User: How can a small helical binder grip a site that mixes aromatic side chains and charges with exposed loop backbone? The target is a TlpA family protein disulfide reductase from the FCB group.

Target sequence: MAAHEAGAQAPDFTLKDSDSQPHSLDSLKQDGLLLAAFYKVGCGTCKFSTPYFEKFYQAYKDKAGFQFWGVSQDTAEDTSAHMEEYNASFPNLLDETYWTSADYGLTNVPTLFLIDKDGEILQSSVGFSREDMNTMSEAVAGHLGEETVIISPPDDGAPDLKPG

Starting minibinder, 72 residues: LHFDPGMSAEEVEDLMVQVFGYYTKHYDSDDPKAVEARAQLLEMLPNYRKDPGSEEAKDKFRKFFEEFKAQQ

Backbone model:
């Protein structure tokens, strides 16, 4: 895997969201866990994964101590069009210069990082992985003291793995 | 995009990220050529950051960049 792995420190960033408001790694992780989902609008596996990102977001969005953010490699306009196409509502940061993507070591998208408040990457996932989506959900639910939501149930028609 | 032998360490680093971005913007994300190119750049980038101004590291990127330009 080319992306940073569990145990590494997440590289710092400050990126703007779709409304041009700045967010830093520190501000997003300060209350607990951050799940950052890096993707590119035109990527087939990213398109496939978007409903699962939305399901993950919806499962925990009202709980203090966890944030889910997309990190799009595209413009605010293209990102918004993607979100509308997939009827998705998770918030997005924009990495249009690719600096943060390079810092995070991304050869492939989508790539997810579960990051704790100390900046440690607890888990990373490259491409679409049923197991990783469900184990990340288990970790988040455990942290929050909530019942685990199964993001990709067995036999939901998805492959176990779709490379990015 | 252009490589000049007189570029500063900061300018070389910026160009590395710009080429990484080119392979991200202008190729399908799973195109094997683009994936390999990003992997090579992601190997070079941290090594260059560790020793900015290394002529050996700069020359390694120059050779990569010349191959990149030849394919454009």
């Amino acid at each position: 895997m080319a992306a940073h792995e569990a145990g590494a420190q997440a590289p710092d960033f400050t990126l703007k969201d779709s409304d041009s408001q700045p967010h830093s790694l520190d501000s997003l992780k300060q209350d607990g866990l951050l799940l950052a989902a890096f993707y590119k609008v035109g990527c087939g596996t990213c398109k496939f994964s978007t409903p699962y990102f939305e399901k993950f977001y919806q499962a925990y969005k009202d709980k203090a101590g966890f944030q889910f953010w997309g990190v799009s490699q595209d413009t605010a306009e293209d990102t918004s069009a993607h979100m509308e196409e997939y009827n998705a509502s998770f918030p997005n940061l924009l990495d249009e210069t690719y600096w943060t993507s390079a810092d995070y070591g991304l050869t492939n998208v989508p790539t997810l990082f579960l990051i704790d408040k100390d900046g440690e990457i607890l888990q990373s996932s490259v491409g679409f992985s049923r197991e990783d989506m469900n184990t990340m959900s288990e970790a988040v639910a455990g942290h929050l003291g909530e019942e685990t939501v199964i993001i990709s149930p067995p036999d939901d028609g998805a492959p176990d793995l779709k490379p990015g | 995009l252009h490589f000049d032998p007189g570029m500063s360490a900061e300018e070389v680093e910026d160009l590395m990220v710009q080429v990484f971005g080119y392979y991200t913007k202008h190729y399908d994300s799973d195109d094997p050529k683009a994936v390999e190119a990003r992997a090579q750049l992601l190997e070079m980038l941290p090594n260059y950051r560790k020793d900015p101004g290394s002529e050996e590291a700069k020359d390694k990127f120059r050779k990569f960049f010349e191959e990149f330009k030849a394919q454009q």

Reply: It has to cover nonpolar surface while leaving buried polar groups with partners. All structures and outcomes here are computed, not measured.

User: Judge the binder variant D30G/R38M: does predicted binding drop?

Reply: Yes, sharply. R38, on binder helix 2, hydrogen-bonds to the backbone of target T107. Methionine keeps the packing but loses that bond, and binder V35 and L42 lose contacts too. G30 may also loosen the loop, so the blame cannot be divided.

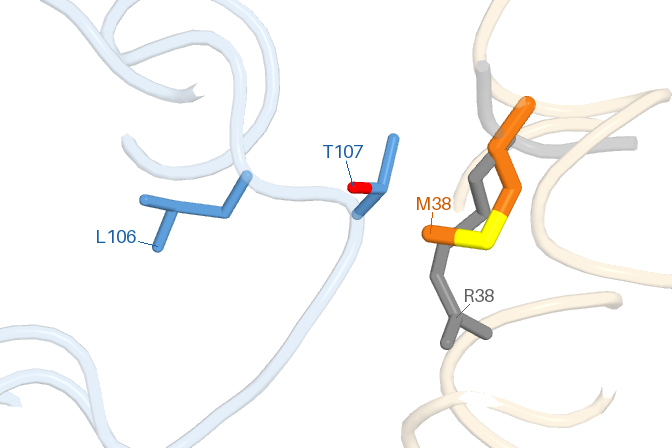
R38M beside target L106 and T107, with the old side chain gray, the new one orange and target residues blue. Throughout, dashed lines are the polar contacts of just the one model drawn; some don't hold up in repeat predictions, and the text doesn't count them.

User: Does T24A/S29L disrupt association?

Reply: Yes, severely, in the prediction. T24 on helix 1 rests against target K40 and Y98, and loop residue S29 against target C43. The variant cannot be placed reliably, so its contacts are unknown.

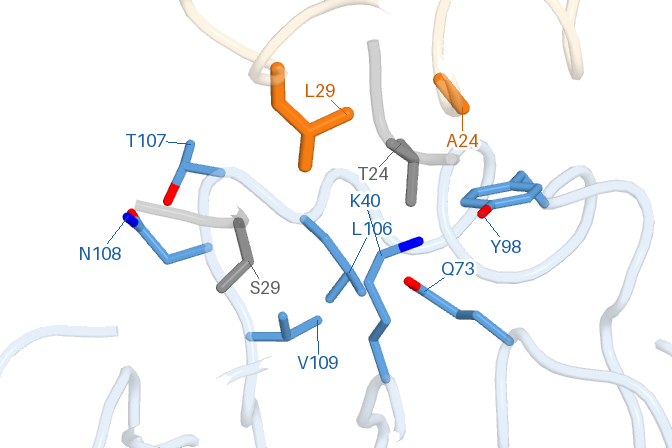
T24A/S29L with target K40, Y98 and V109.

User: Would E13Q/K25L bind better or worse than the parent sequence?

Reply: Far worse, as modelled. On helix 1, E13 lies against target W99, while K25 grazes target K40 and Y98. Both charges disappear, but no dependable binding geometry emerges to explain the loss.

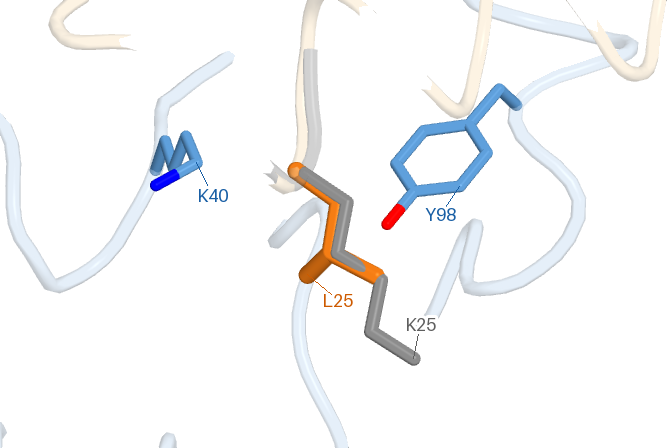
K25L laid onto the parent's pose, near target K40 and Y98.

User: Is binding preserved, improved or reduced following E13L/F20Y?

Reply: Predicted binding improves, and this becomes the parent sequence. Y20 on helix 1 keeps phenylalanine's packing against target Y98, S101, A102 and L106, and adds a hydrogen bond to the L106 backbone. L13 offers target W99 a greasier neighbour than glutamate. Either change could contribute.

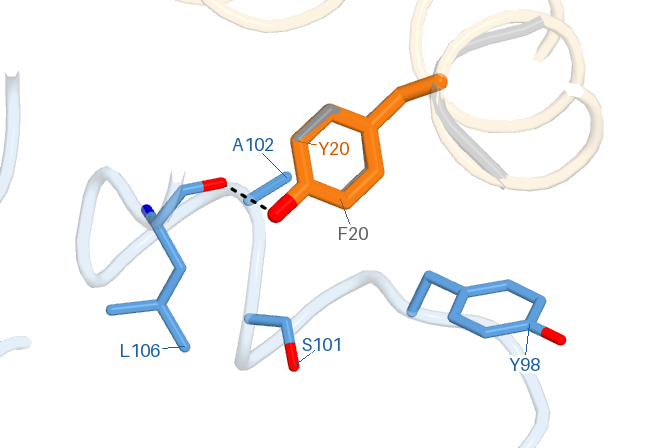
F20Y among target Y98, S101, A102 and L106.

User: Does T24W/K25R give the target a stronger partner?

Reply: Yes, a stronger one is predicted, and both changes carry forward. Threonine meets target K40 and Y98, whereas tryptophan spans Q73, Y98 and the loop from L106 to V109. Its broad ring plausibly covers surface that threonine cannot reach. R25 also settles against target Y98, and binder Y20 gains a hydrogen bond to the target's S101 backbone, so credit may be shared.

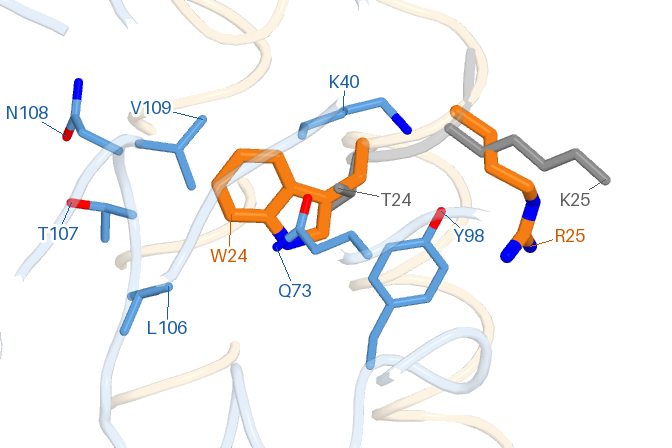
T24W/K25R with target Q73, Y98 and L106 through V109.

User: Characterise the effect of S29Y/P46E.

Reply: Favourable: computed binding improves, making this the parent sequence. S29 only skims the target, while tyrosine reaches onto target C43, G44 and G164. E46 merely brushes target M1, though replacing proline, which has no steady contact, may stabilise helix 2.

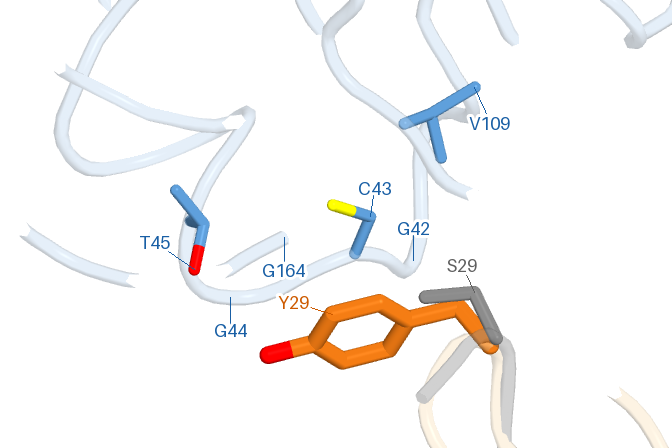
S29Y beside target C43, G44 and G164.

User: Judge D14E/Y29N: does binding drop?

Reply: No, it holds steady in the prediction, and the parent stays. Either acid at position 14 on helix 1 hydrogen-bonds to target W99. N29 keeps contact with target C43 and bonds to the V109 and G164 backbones, perhaps offsetting the lost ring.

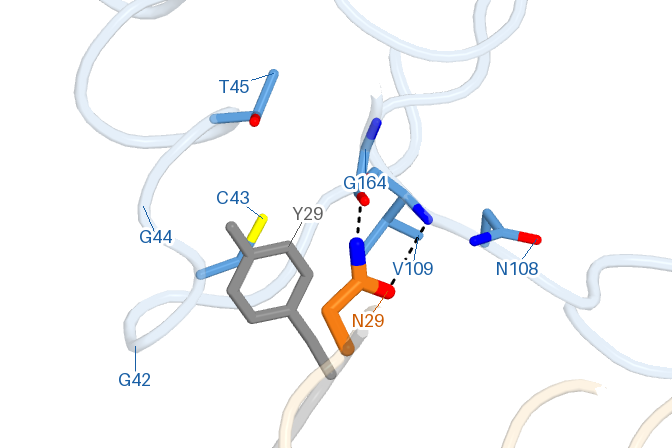
Y29N beside target C43, V109 and G164.

User: Does L13K/W24T disrupt association?

Reply: Yes, modelled association suffers greatly. Position 13 only grazes target W99 either way, which points to position 24 as the likelier cause. Threonine falls back to target K40 and Y98, abandoning the L106 to V109 loop, and binder Y29 shifts off target C43 and G44.

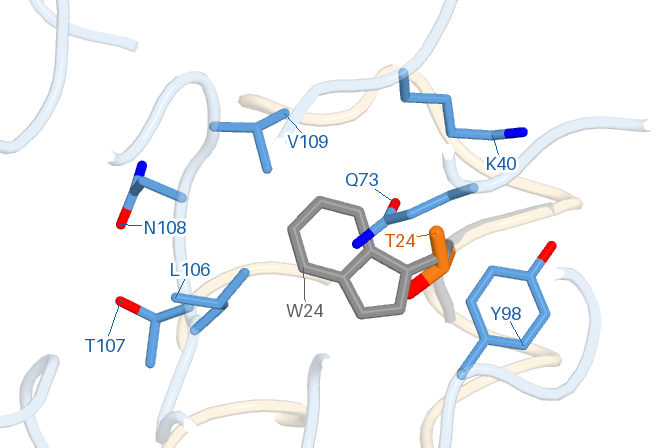
W24T with target K40, Y98 and L106 through V109.

User: Would D14E/D30N bind better or worse than the parent sequence?

Reply: Neither; the prediction is about the same. E14 retains the hydrogen bond to target W99, and loop position 30 hardly meets target G164, charged or not. This step is not kept.

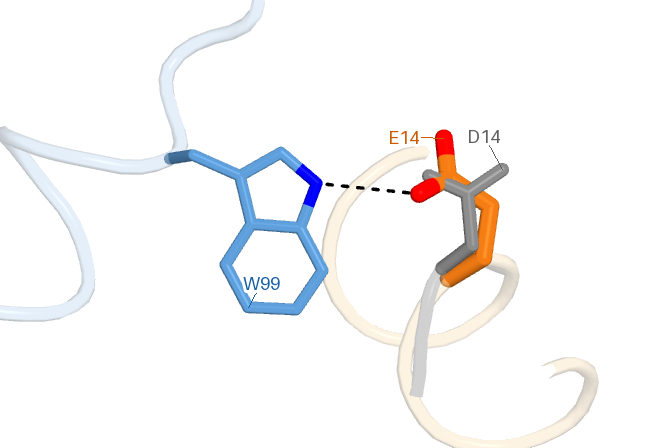
D14E beside target W99.

User: Is binding preserved, improved or reduced following G21D/Y29Q?

Reply: Reduced, as computed. On helix 1, aspartate presses against target Y98 where glycine scarcely reaches it, possibly an awkward place for a charge. Q29 trades target G44 and G164 for K40 and V109. This step does not separate the two effects.

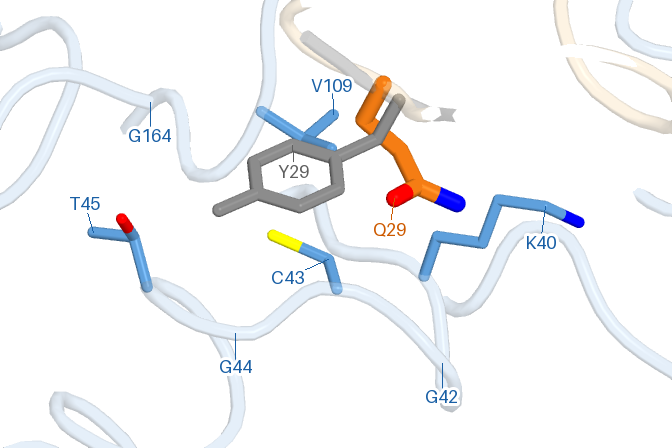
Y29Q with target K40, C43 and V109.

User: Does Y29T/A39V make a stronger partner?

Reply: No, an equivalent one is expected, so the parent stays. V39 on helix 2 turns a glancing contact with target T107 into packing. T29 meets target K40, C43 and V109, as glutamine does, which hints that G21D causes the previous step's loss.

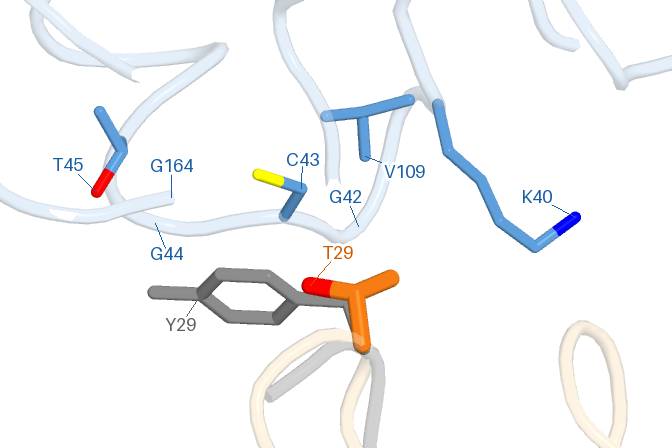
Y29T with target K40, C43 and V109.

User: Characterise the effect of V35P/R38Q.

Reply: Unfavourable: predicted binding suffers. Q38 still touches target T107 but lacks arginine's bond to its backbone. P35 loosens valine's contact with target N108 and may also strain helix 2.

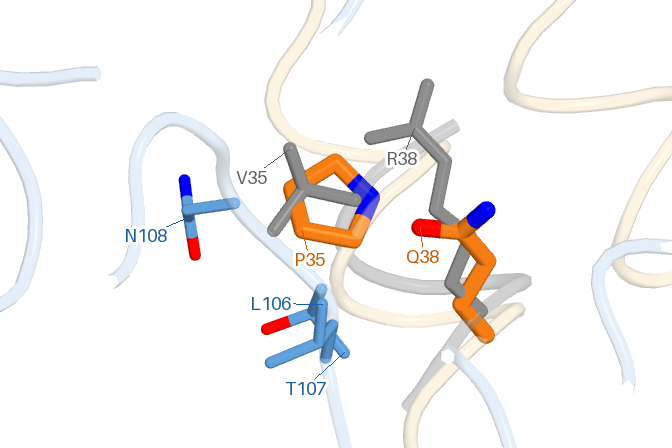
V35P/R38Q near target T107 and N108.

User: Judge Y20T/E46L: does binding drop?

Reply: Yes, a steep drop is predicted, with no trustworthy placement of the binder. Position 46 is peripheral, so Y20T is the likelier cause. Threonine is probably too short to reproduce the ring's packing and its bonds to the target's S101 and L106 backbones.

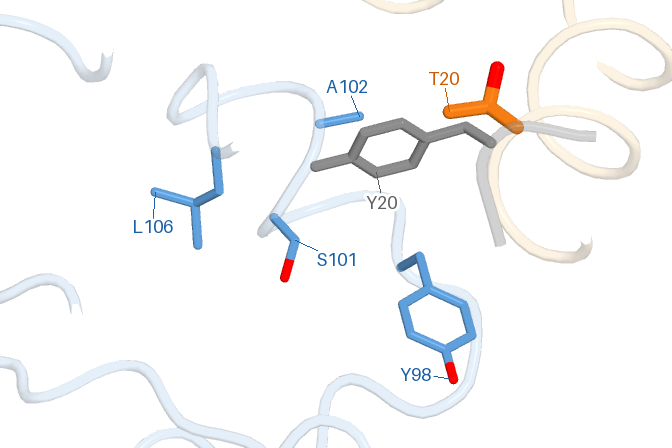
Y20T laid onto the parent's pose, among target Y98, S101, A102 and L106.

User: Does G21L/R38Y disrupt association?

Reply: Yes, badly, as modelled, and the bound arrangement is uncertain. Leucine might crowd target Y98, and tyrosine may fail to replace arginine's bond to target T107, but no reliable contacts confirm either idea.

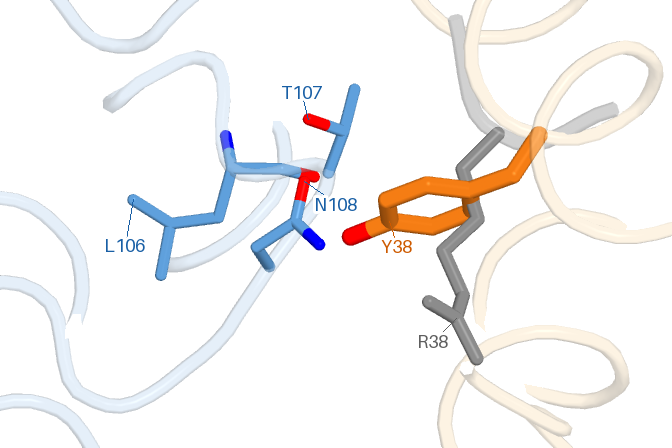
R38Y laid onto the parent's pose, near target L106, T107 and N108.

User: Would W24S/R38H bind better or worse than the parent sequence?

Reply: Far worse, by prediction. Of tryptophan's target contacts, serine keeps only Y98, while histidine touches target T107 without the backbone bond. Binder D14 and Y29 lose contacts as well, suggesting that the wider interface loosens.

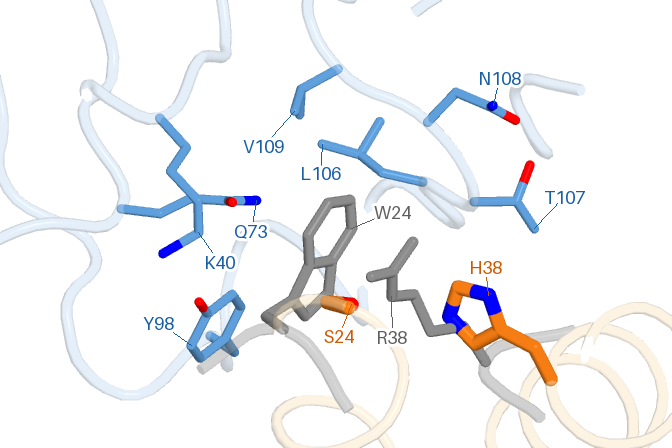
W24S/R38H with target Y98 and L106 through V109.

User: Is binding preserved, improved or reduced following L42I/E46R?

Reply: Preserved, as computed, and the parent stays. On helix 2, I42 keeps target G105 and L106 while exchanging A102 for A2. R46 gains a hydrogen bond to the target's A2 backbone, with no evident net benefit.

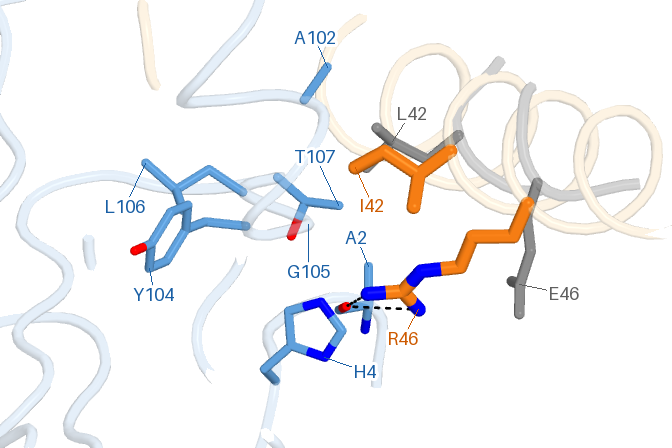
L42I/E46R with target A2, A102, G105 and L106.

User: Does V17L/L42M give the target a stronger partner?

Reply: No, a much weaker one is predicted. L17 on helix 1 lies against target W99 as valine does, but binder D14 loses its bond to that ring. M42 keeps target A102 and G105 and loses L106. Both changes remain hydrophobic, so shape may matter, although these modest shifts do not fully explain so large a loss.

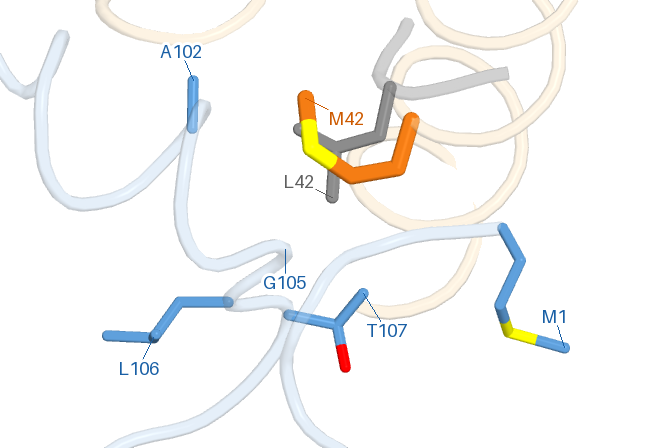
L42M beside target A102, G105 and L106.

User: Which design comes out best overall?

Reply: The one carrying E13L/F20Y/T24W/K25R/S29Y/P46E. It is predicted to bind far better than the start, with a confidently modelled interface.

Final sequence: LHFDPGMSAEEVLDLMVQVYGYYWRHYDYDDPKAVEARAQLLEMLENYRKDPGSEEAKDKFRKFFEEFKAQQ

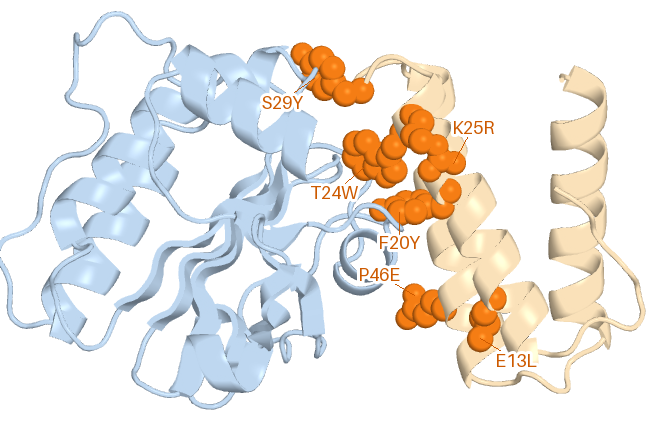
The final complex, with the target pale blue, the binder pale orange and side chains that differ from the start as orange spheres.

User: What does this target want from a binder?

Reply: Because the changes come in pairs, individual roles are inferred. The predictions favour an aromatic centre on helix 1: tyrosine at 20, which packs while bonding to target backbone, and tryptophan at 24, which spans target Y98 and the L106 to V109 loop. Beside them, R25 rests on target Y98, while V17 and an acid at 14 engage target W99.

On helix 2, they favour arginine at 38 for the target's T107 backbone and leucine or isoleucine at 42. Binder V35 covers target N108, and R49, never varied, forms a salt bridge with target D103. Loop position 29 is more permissive, accepting tyrosine, asparagine or threonine, and 46 takes either charge.

The predictions argue against shrinking 20 or 24, replacing R38, adding a side chain at G21, putting proline at 35, or combining V17L with L42M.